User: A tyrosine stands out on the helical face of this target, a (2Fe-2S) ferredoxin domain-containing protein from Bdellovibrio. How does the starting nanobody meet it?

Target: MKHEENPWSKGIVLICTKCHKSISPKLLEEEGNSADNLKMFLKKSFKESGDGSKIRVVTTSCLDVCIDDTQAVTFASTEGETETFAIHPEKDREKLLKHLYQKIK

Starting nanobody: QVQLQESGGGLVQAGGSLRLSCAASGNTSSIFRMGWYRQAPGKEREFVAGILFSNTKYADSVKGRFTISRDNAKNTVYLQMNSLKPEDTAVYYCAADLIESEPLYWGQGTQVTVSS

Expert: The target's Tyr101 touches the binder's Phe32 in CDR1, Phe53 in CDR2 and Ile99 in CDR3, numbering sequentially along each chain. The structures and binding effects here are a model's plausible guesses, with nothing measured.

User: What does the binder mutation pair Phe32Gly/Phe53Glu do?

Expert: Phe32 rests against the target's Leu97, Lys98 and Tyr101, and Phe53 against its Ser45, Glu48, Ser49 and Tyr101. The pair is predicted to destabilize the complex, leaving no reliable pose. Losing two rings and adding an acid near Glu48 could both matter.

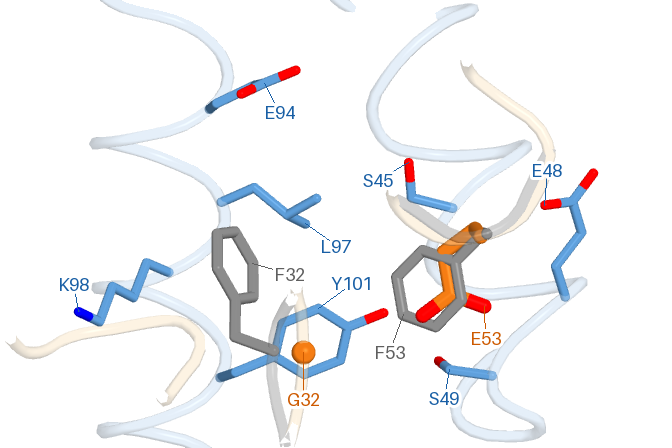
Phe32Gly/Phe53Glu overlaid on the parent pose near target Glu48 and Tyr101, with old side chains gray, new ones orange and target residues blue. Throughout, dashed lines are the polar contacts of just the one model drawn; the text follows the consensus of the predictions, so the two can differ.

User: And Phe32Leu/Ile99Met?

Expert: Besides Phe32, this replaces Ile99, which contacts the target's Tyr101 and Gln102 and hydrogen-bonds to Gln102 through its backbone. Destabilization is predicted, with uncertain docking. Both replacements are hydrophobic, so shape may matter.

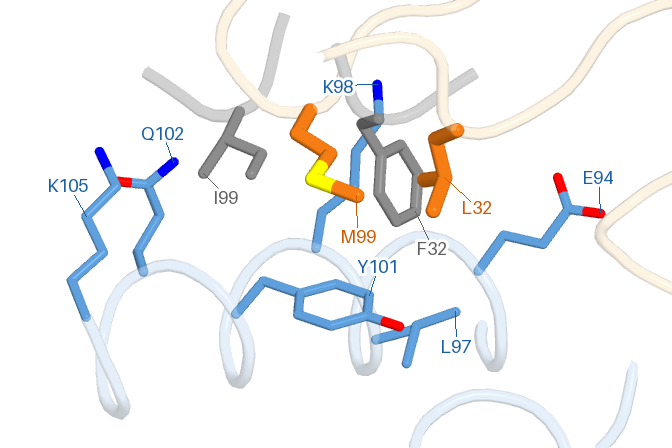
Phe32Leu/Ile99Met near target Leu97, Tyr101 and Gln102.

User: What about Phe53Tyr/Ser54Arg?

Expert: Next to Phe53, Ser54 hydrogen-bonds to the target's Lys44 and Glu48. The mutations are predicted to destabilize the complex, and no dependable pose emerges. Arginine might crowd or repel Lys44.

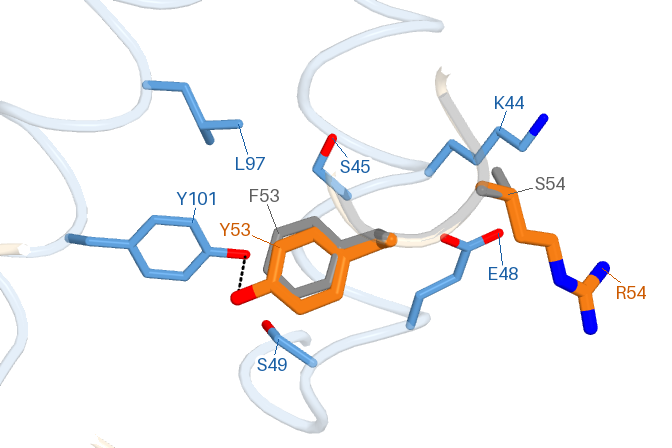
Phe53Tyr/Ser54Arg near target Lys44 and Glu48.

User: Lys57Asn/Ile99Glu?

Expert: Lys57 in CDR2 forms a salt bridge with the target's Glu94, while Ile99 lies against Tyr101. The predicted complex is destabilized, its geometry unresolved. Losing either the charge pair or the hydrophobic contact could explain it.

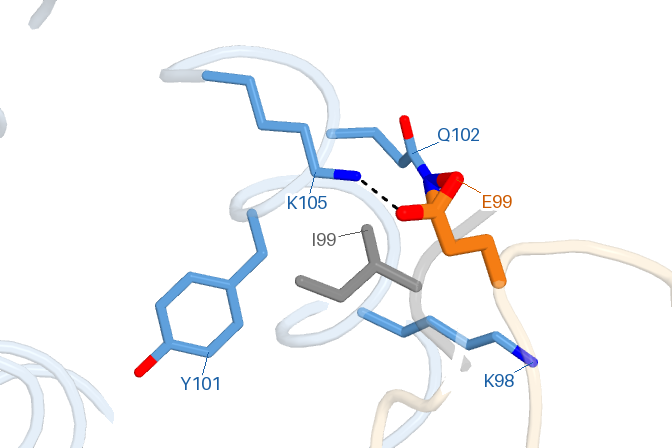
Ile99Glu near target Tyr101 and Gln102.

User: How does Leu98Arg/Ile99Val fare?

Expert: The backbone of Leu98, beside Ile99, hydrogen-bonds to the target's Lys98. This pair is predicted to destabilize the complex, with no trustworthy pose. Arginine may repel that lysine, and valine covers less surface.

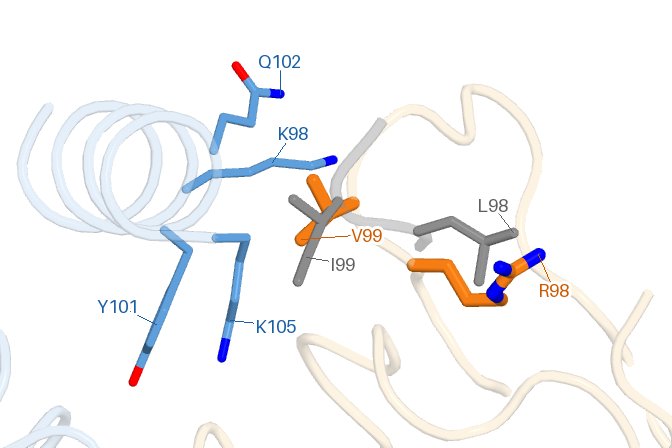
Leu98Arg/Ile99Val near target Lys98 and Tyr101.

User: Phe53Tyr alone?

Expert: Phe53 spans the target's Ser45, Glu48, Ser49 and Tyr101. Predicted stability is essentially unchanged, so the parent sequence stays. Tyrosine keeps all those contacts except Ser45, which points toward Arg54 as the problem in the earlier pair.

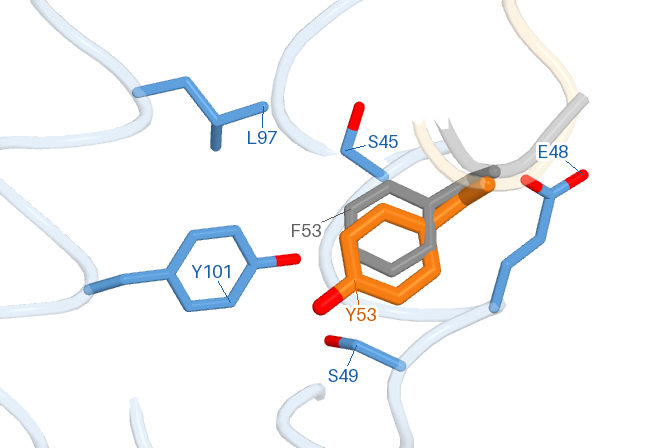
Phe53Tyr near target Glu48, Ser49 and Tyr101.

User: Leu52Thr/Phe53Leu?

Expert: Leu52, preceding Phe53, touches the target's Glu94 and Leu97. The model predicts a destabilized complex and cannot place the binder firmly. Threonine may offer too little hydrophobic surface, though the two effects are inseparable.

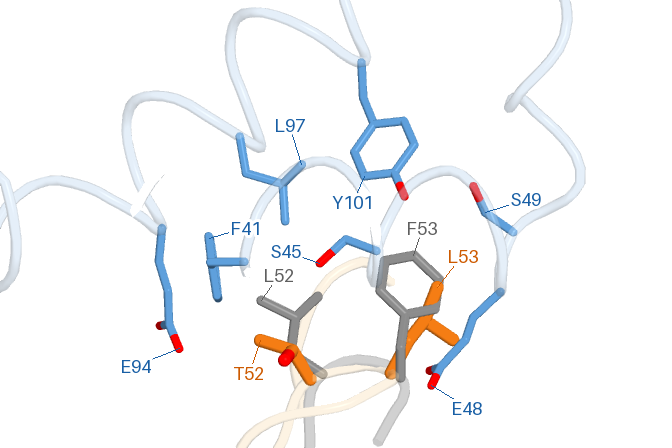
Leu52Thr/Phe53Leu near target Glu94, Leu97 and Tyr101.

User: And Phe32Tyr/Phe53His?

Expert: Both original rings contact the target's Tyr101. Swapping them is predicted to destabilize the complex, leaving the pose in doubt. A hydroxyl at 32 may suit Leu97 poorly, but histidine could also contribute.

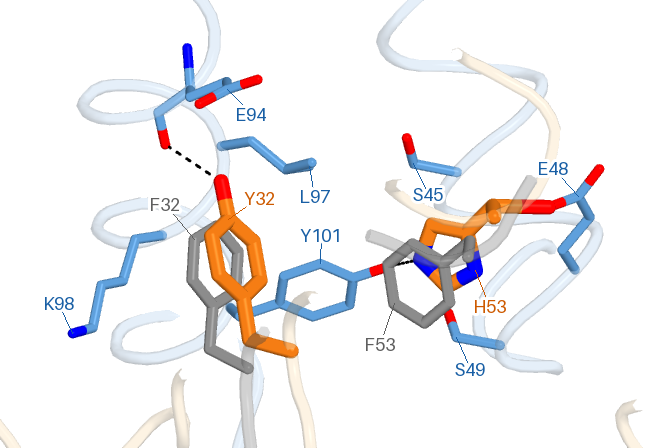
Phe32Tyr/Phe53His near target Leu97 and Tyr101.

User: What happens with Phe53Pro/Asp97Glu?

Expert: Phe53 lies along the target's Ser45 to Ser49 stretch, and Asp97 in CDR3 forms a salt bridge with its Lys98. The pair is predicted to stabilize the complex and becomes the parent sequence. Pro53 touches only Ser45, Ser54 shifts its hydrogen bonding from Glu48 to Ser45, and Glu97 adds packing to the salt bridge. A stiffer loop or longer acid could be responsible.

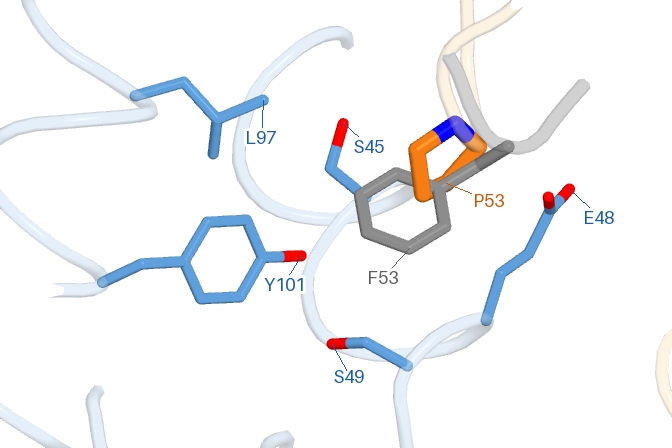
Phe53Pro near target Ser45, Glu48 and Ser49.

User: Glu100Ser?

Expert: Glu100 in CDR3 forms a salt bridge with the target's Lys105. Removing it leaves predicted stability about level, and the parent sequence stands. Serine makes no lasting contact, while Ile99 picks up Lys105. The bridge seems dispensable.

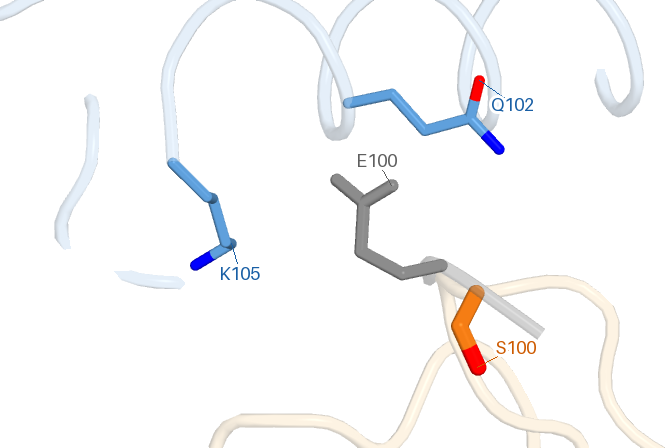
Glu100Ser near target Gln102 and Lys105.

User: Asn55His?

Expert: Asn55 in CDR2 currently hydrogen-bonds to the target's Glu94. No real change in stability is predicted, so the mutation is not kept. Histidine bonds to the backbone of Phe41 and leans against Phe41 and Lys44, perhaps an even trade.

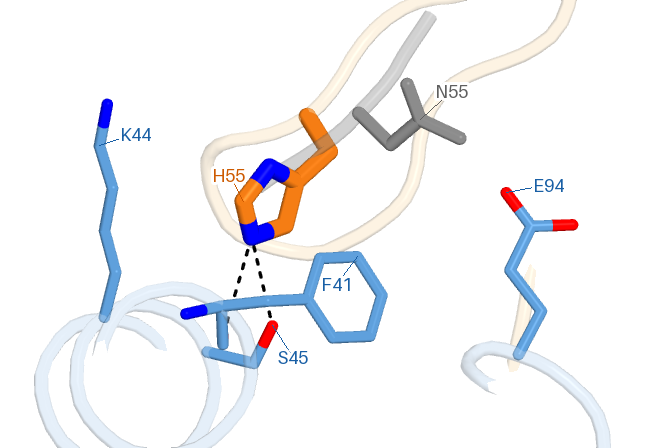
Asn55His near target Phe41, Lys44 and Glu94.

User: How about Phe32Trp/Glu97Gln?

Expert: Both original residues contact the target's Lys98, Glu97 through a salt bridge. Strong destabilization is predicted, without a credible pose. Tryptophan may be too large, and glutamine lacks the charge.

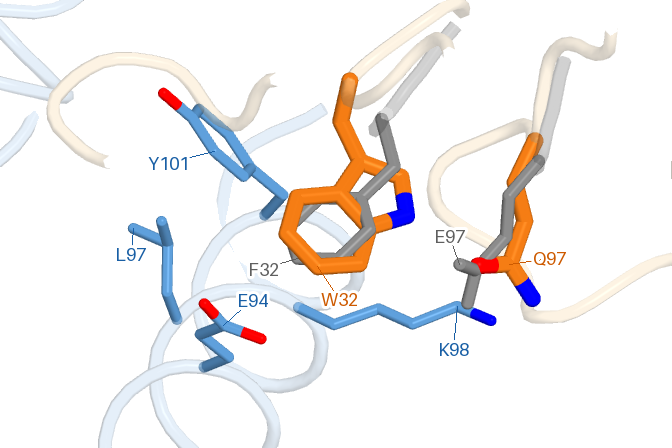
Phe32Trp/Glu97Gln overlaid on the parent pose near target Lys98 and Tyr101.

User: Ser54Tyr/Ile99Met?

Expert: Ser54 now nestles against the target's Phe41, Lys44 and Ser45, hydrogen-bonding to Ser45, while Ile99 still meets Tyr101 and Gln102. The pair is predicted to destabilize the complex severely, and docking is uncertain. Position 54 may lack room for a ring, though Met99 is also suspect.

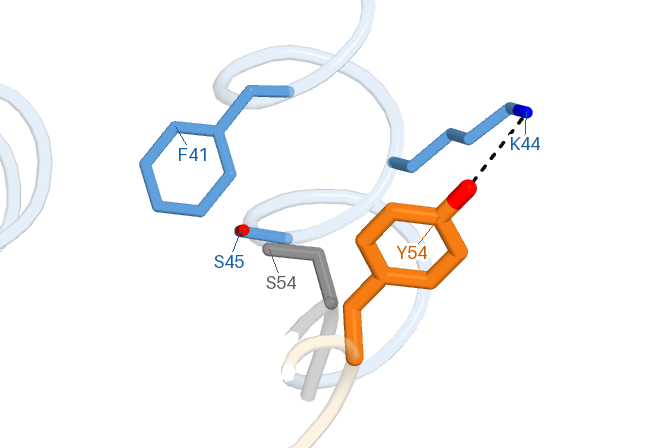
Ser54Tyr near target Phe41, Lys44 and Ser45.

User: Phe32Tyr/Pro53Tyr?

Expert: Phe32 covers the target's Leu97, Lys98 and Tyr101, and Pro53 touches Ser45. The predicted complex is greatly destabilized, with no settled pose. Tyr53 was tolerated earlier, which casts suspicion on Tyr32, but losing proline may also cost.

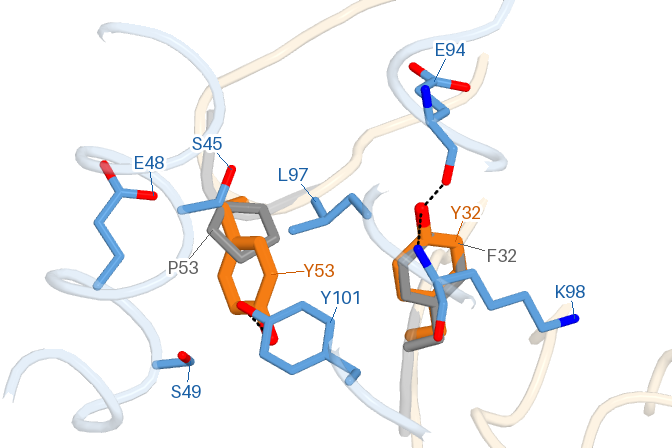
Phe32Tyr/Pro53Tyr near target Ser45, Leu97 and Tyr101.

User: Phe32Asp/Ile99Leu?

Expert: Phe32 and Ile99 both lie against the target's Tyr101. Replacing them is predicted to destabilize the complex sharply, and the binder's placement is unreliable. Aspartate probably suits this hydrophobic patch badly, while leucine's share is unknown.

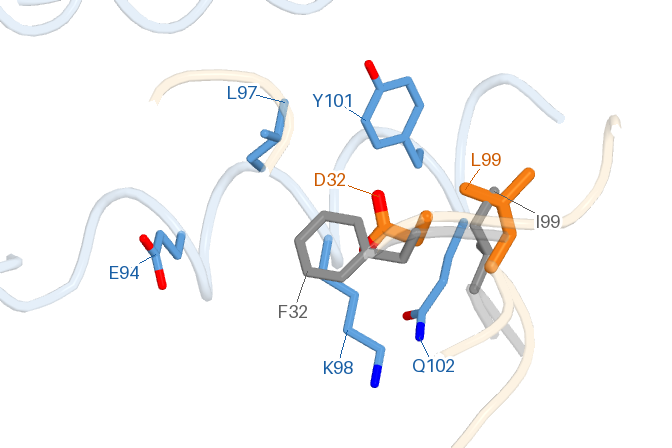
Phe32Asp/Ile99Leu overlaid on the parent pose near target Leu97 and Tyr101.

User: And Leu52Ile/Ser54Gly?

Expert: Leu52 now touches the target's Glu94, and Ser54 its Phe41, Lys44 and Ser45. Together the mutations are predicted to stabilize the complex, giving a new parent sequence. Ile52 adds Phe41, Gly54 only grazes the target, and Pro53 gains Ser49 and a backbone hydrogen bond to Ser45. Glycine may let the loop settle closer, though neither mutation is tested alone.

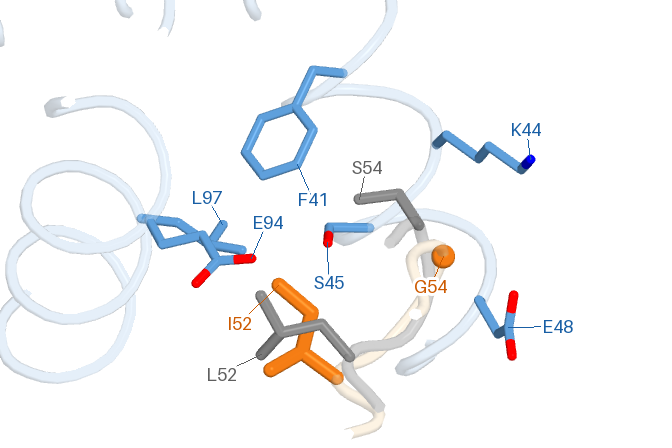
Leu52Ile/Ser54Gly near target Phe41, Ser45 and Glu94.

User: Pro53Gln/Leu98Asp?

Expert: Pro53 contacts the target's Ser45, Glu48 and Ser49, while Leu98 just brushes its Lys98. A large destabilization is predicted. Gln53 touches Ser45, Ser49 and Tyr101 but lacks the backbone bond to Ser45. Asp98 bonds to Lys98 through its backbone, and Glu97 loses its packing there. The loop may miss proline's rigidity, but the contacts don't fully explain the drop.

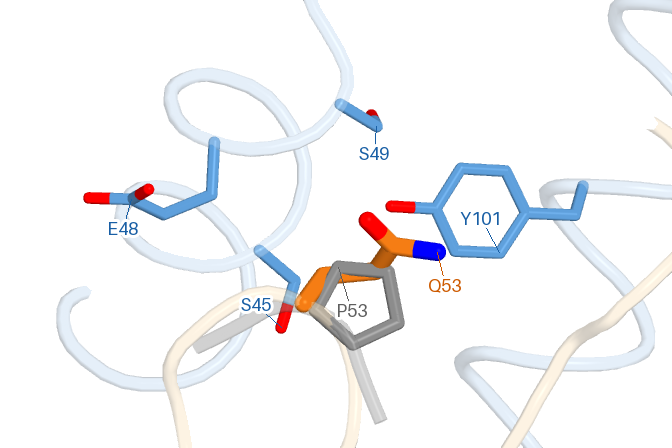
Pro53Gln near target Ser45, Ser49 and Tyr101.

User: What does Asn55His do in this parent sequence?

Expert: Here Asn55 only rests against the target's Phe41. The mutation is predicted to stabilize the complex and is kept. Histidine again bonds to the Phe41 backbone and contacts Phe41 and Lys44, while Ile52 loses Phe41. Unlike in the earlier trial, no hydrogen bond to Glu94 is sacrificed, which may explain the difference.

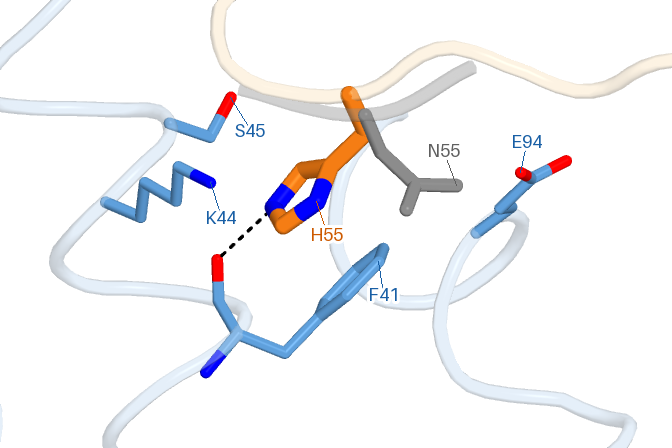
Asn55His near target Phe41, Lys44 and Ser45.

User: Which design comes out best?

Expert: The one carrying Leu52Ile/Phe53Pro/Ser54Gly/Asn55His/Asp97Glu, which has a confidently modelled interface and is predicted to form a far more stable complex than the start.

Final nanobody: QVQLQESGGGLVQAGGSLRLSCAASGNTSSIFRMGWYRQAPGKEREFVAGIIPGHTKYADSVKGRFTISRDNAKNTVYLQMNSLKPEDTAVYYCAAELIESEPLYWGQGTQVTVSS

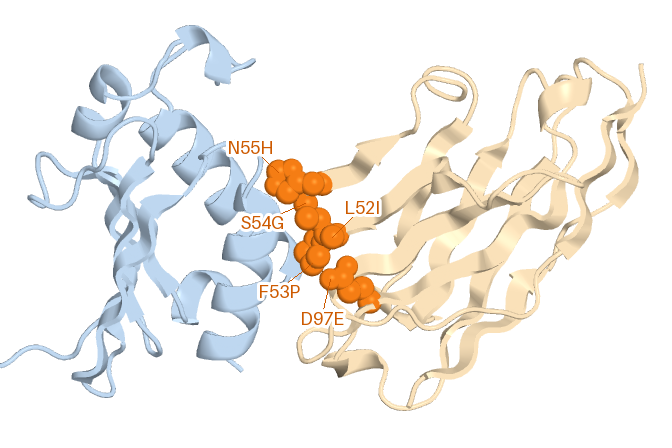
The final complex, with the target pale blue, the binder pale orange and the mutated side chains as orange spheres.

User: So what does this target want from a binder?

Expert: The predictions favor hydrophobic cover around the target's Tyr101, supplied by the binder's Phe32 and Ile99. Every trial changing either is predicted to destabilize the complex, though each includes a second mutation.

They also favor complementary charges: the binder's Arg33 and Lys57 facing the target's Glu94, and Glu97 facing its Lys98, which also bonds to the backbones of binder Leu98 and Ser101. The acid at binder position 100 appears optional.

Against the target's helix from Phe41 to Ser49, they favor a compact CDR2 turn, with hydrophobic Ile52, rigid Pro53, tiny Gly54 and, in that setting, His55 reaching the Phe41 backbone. They suggest avoiding bulk at 54, polar or resized side chains at 32 and 99, and loss of the charges at 57 and 97.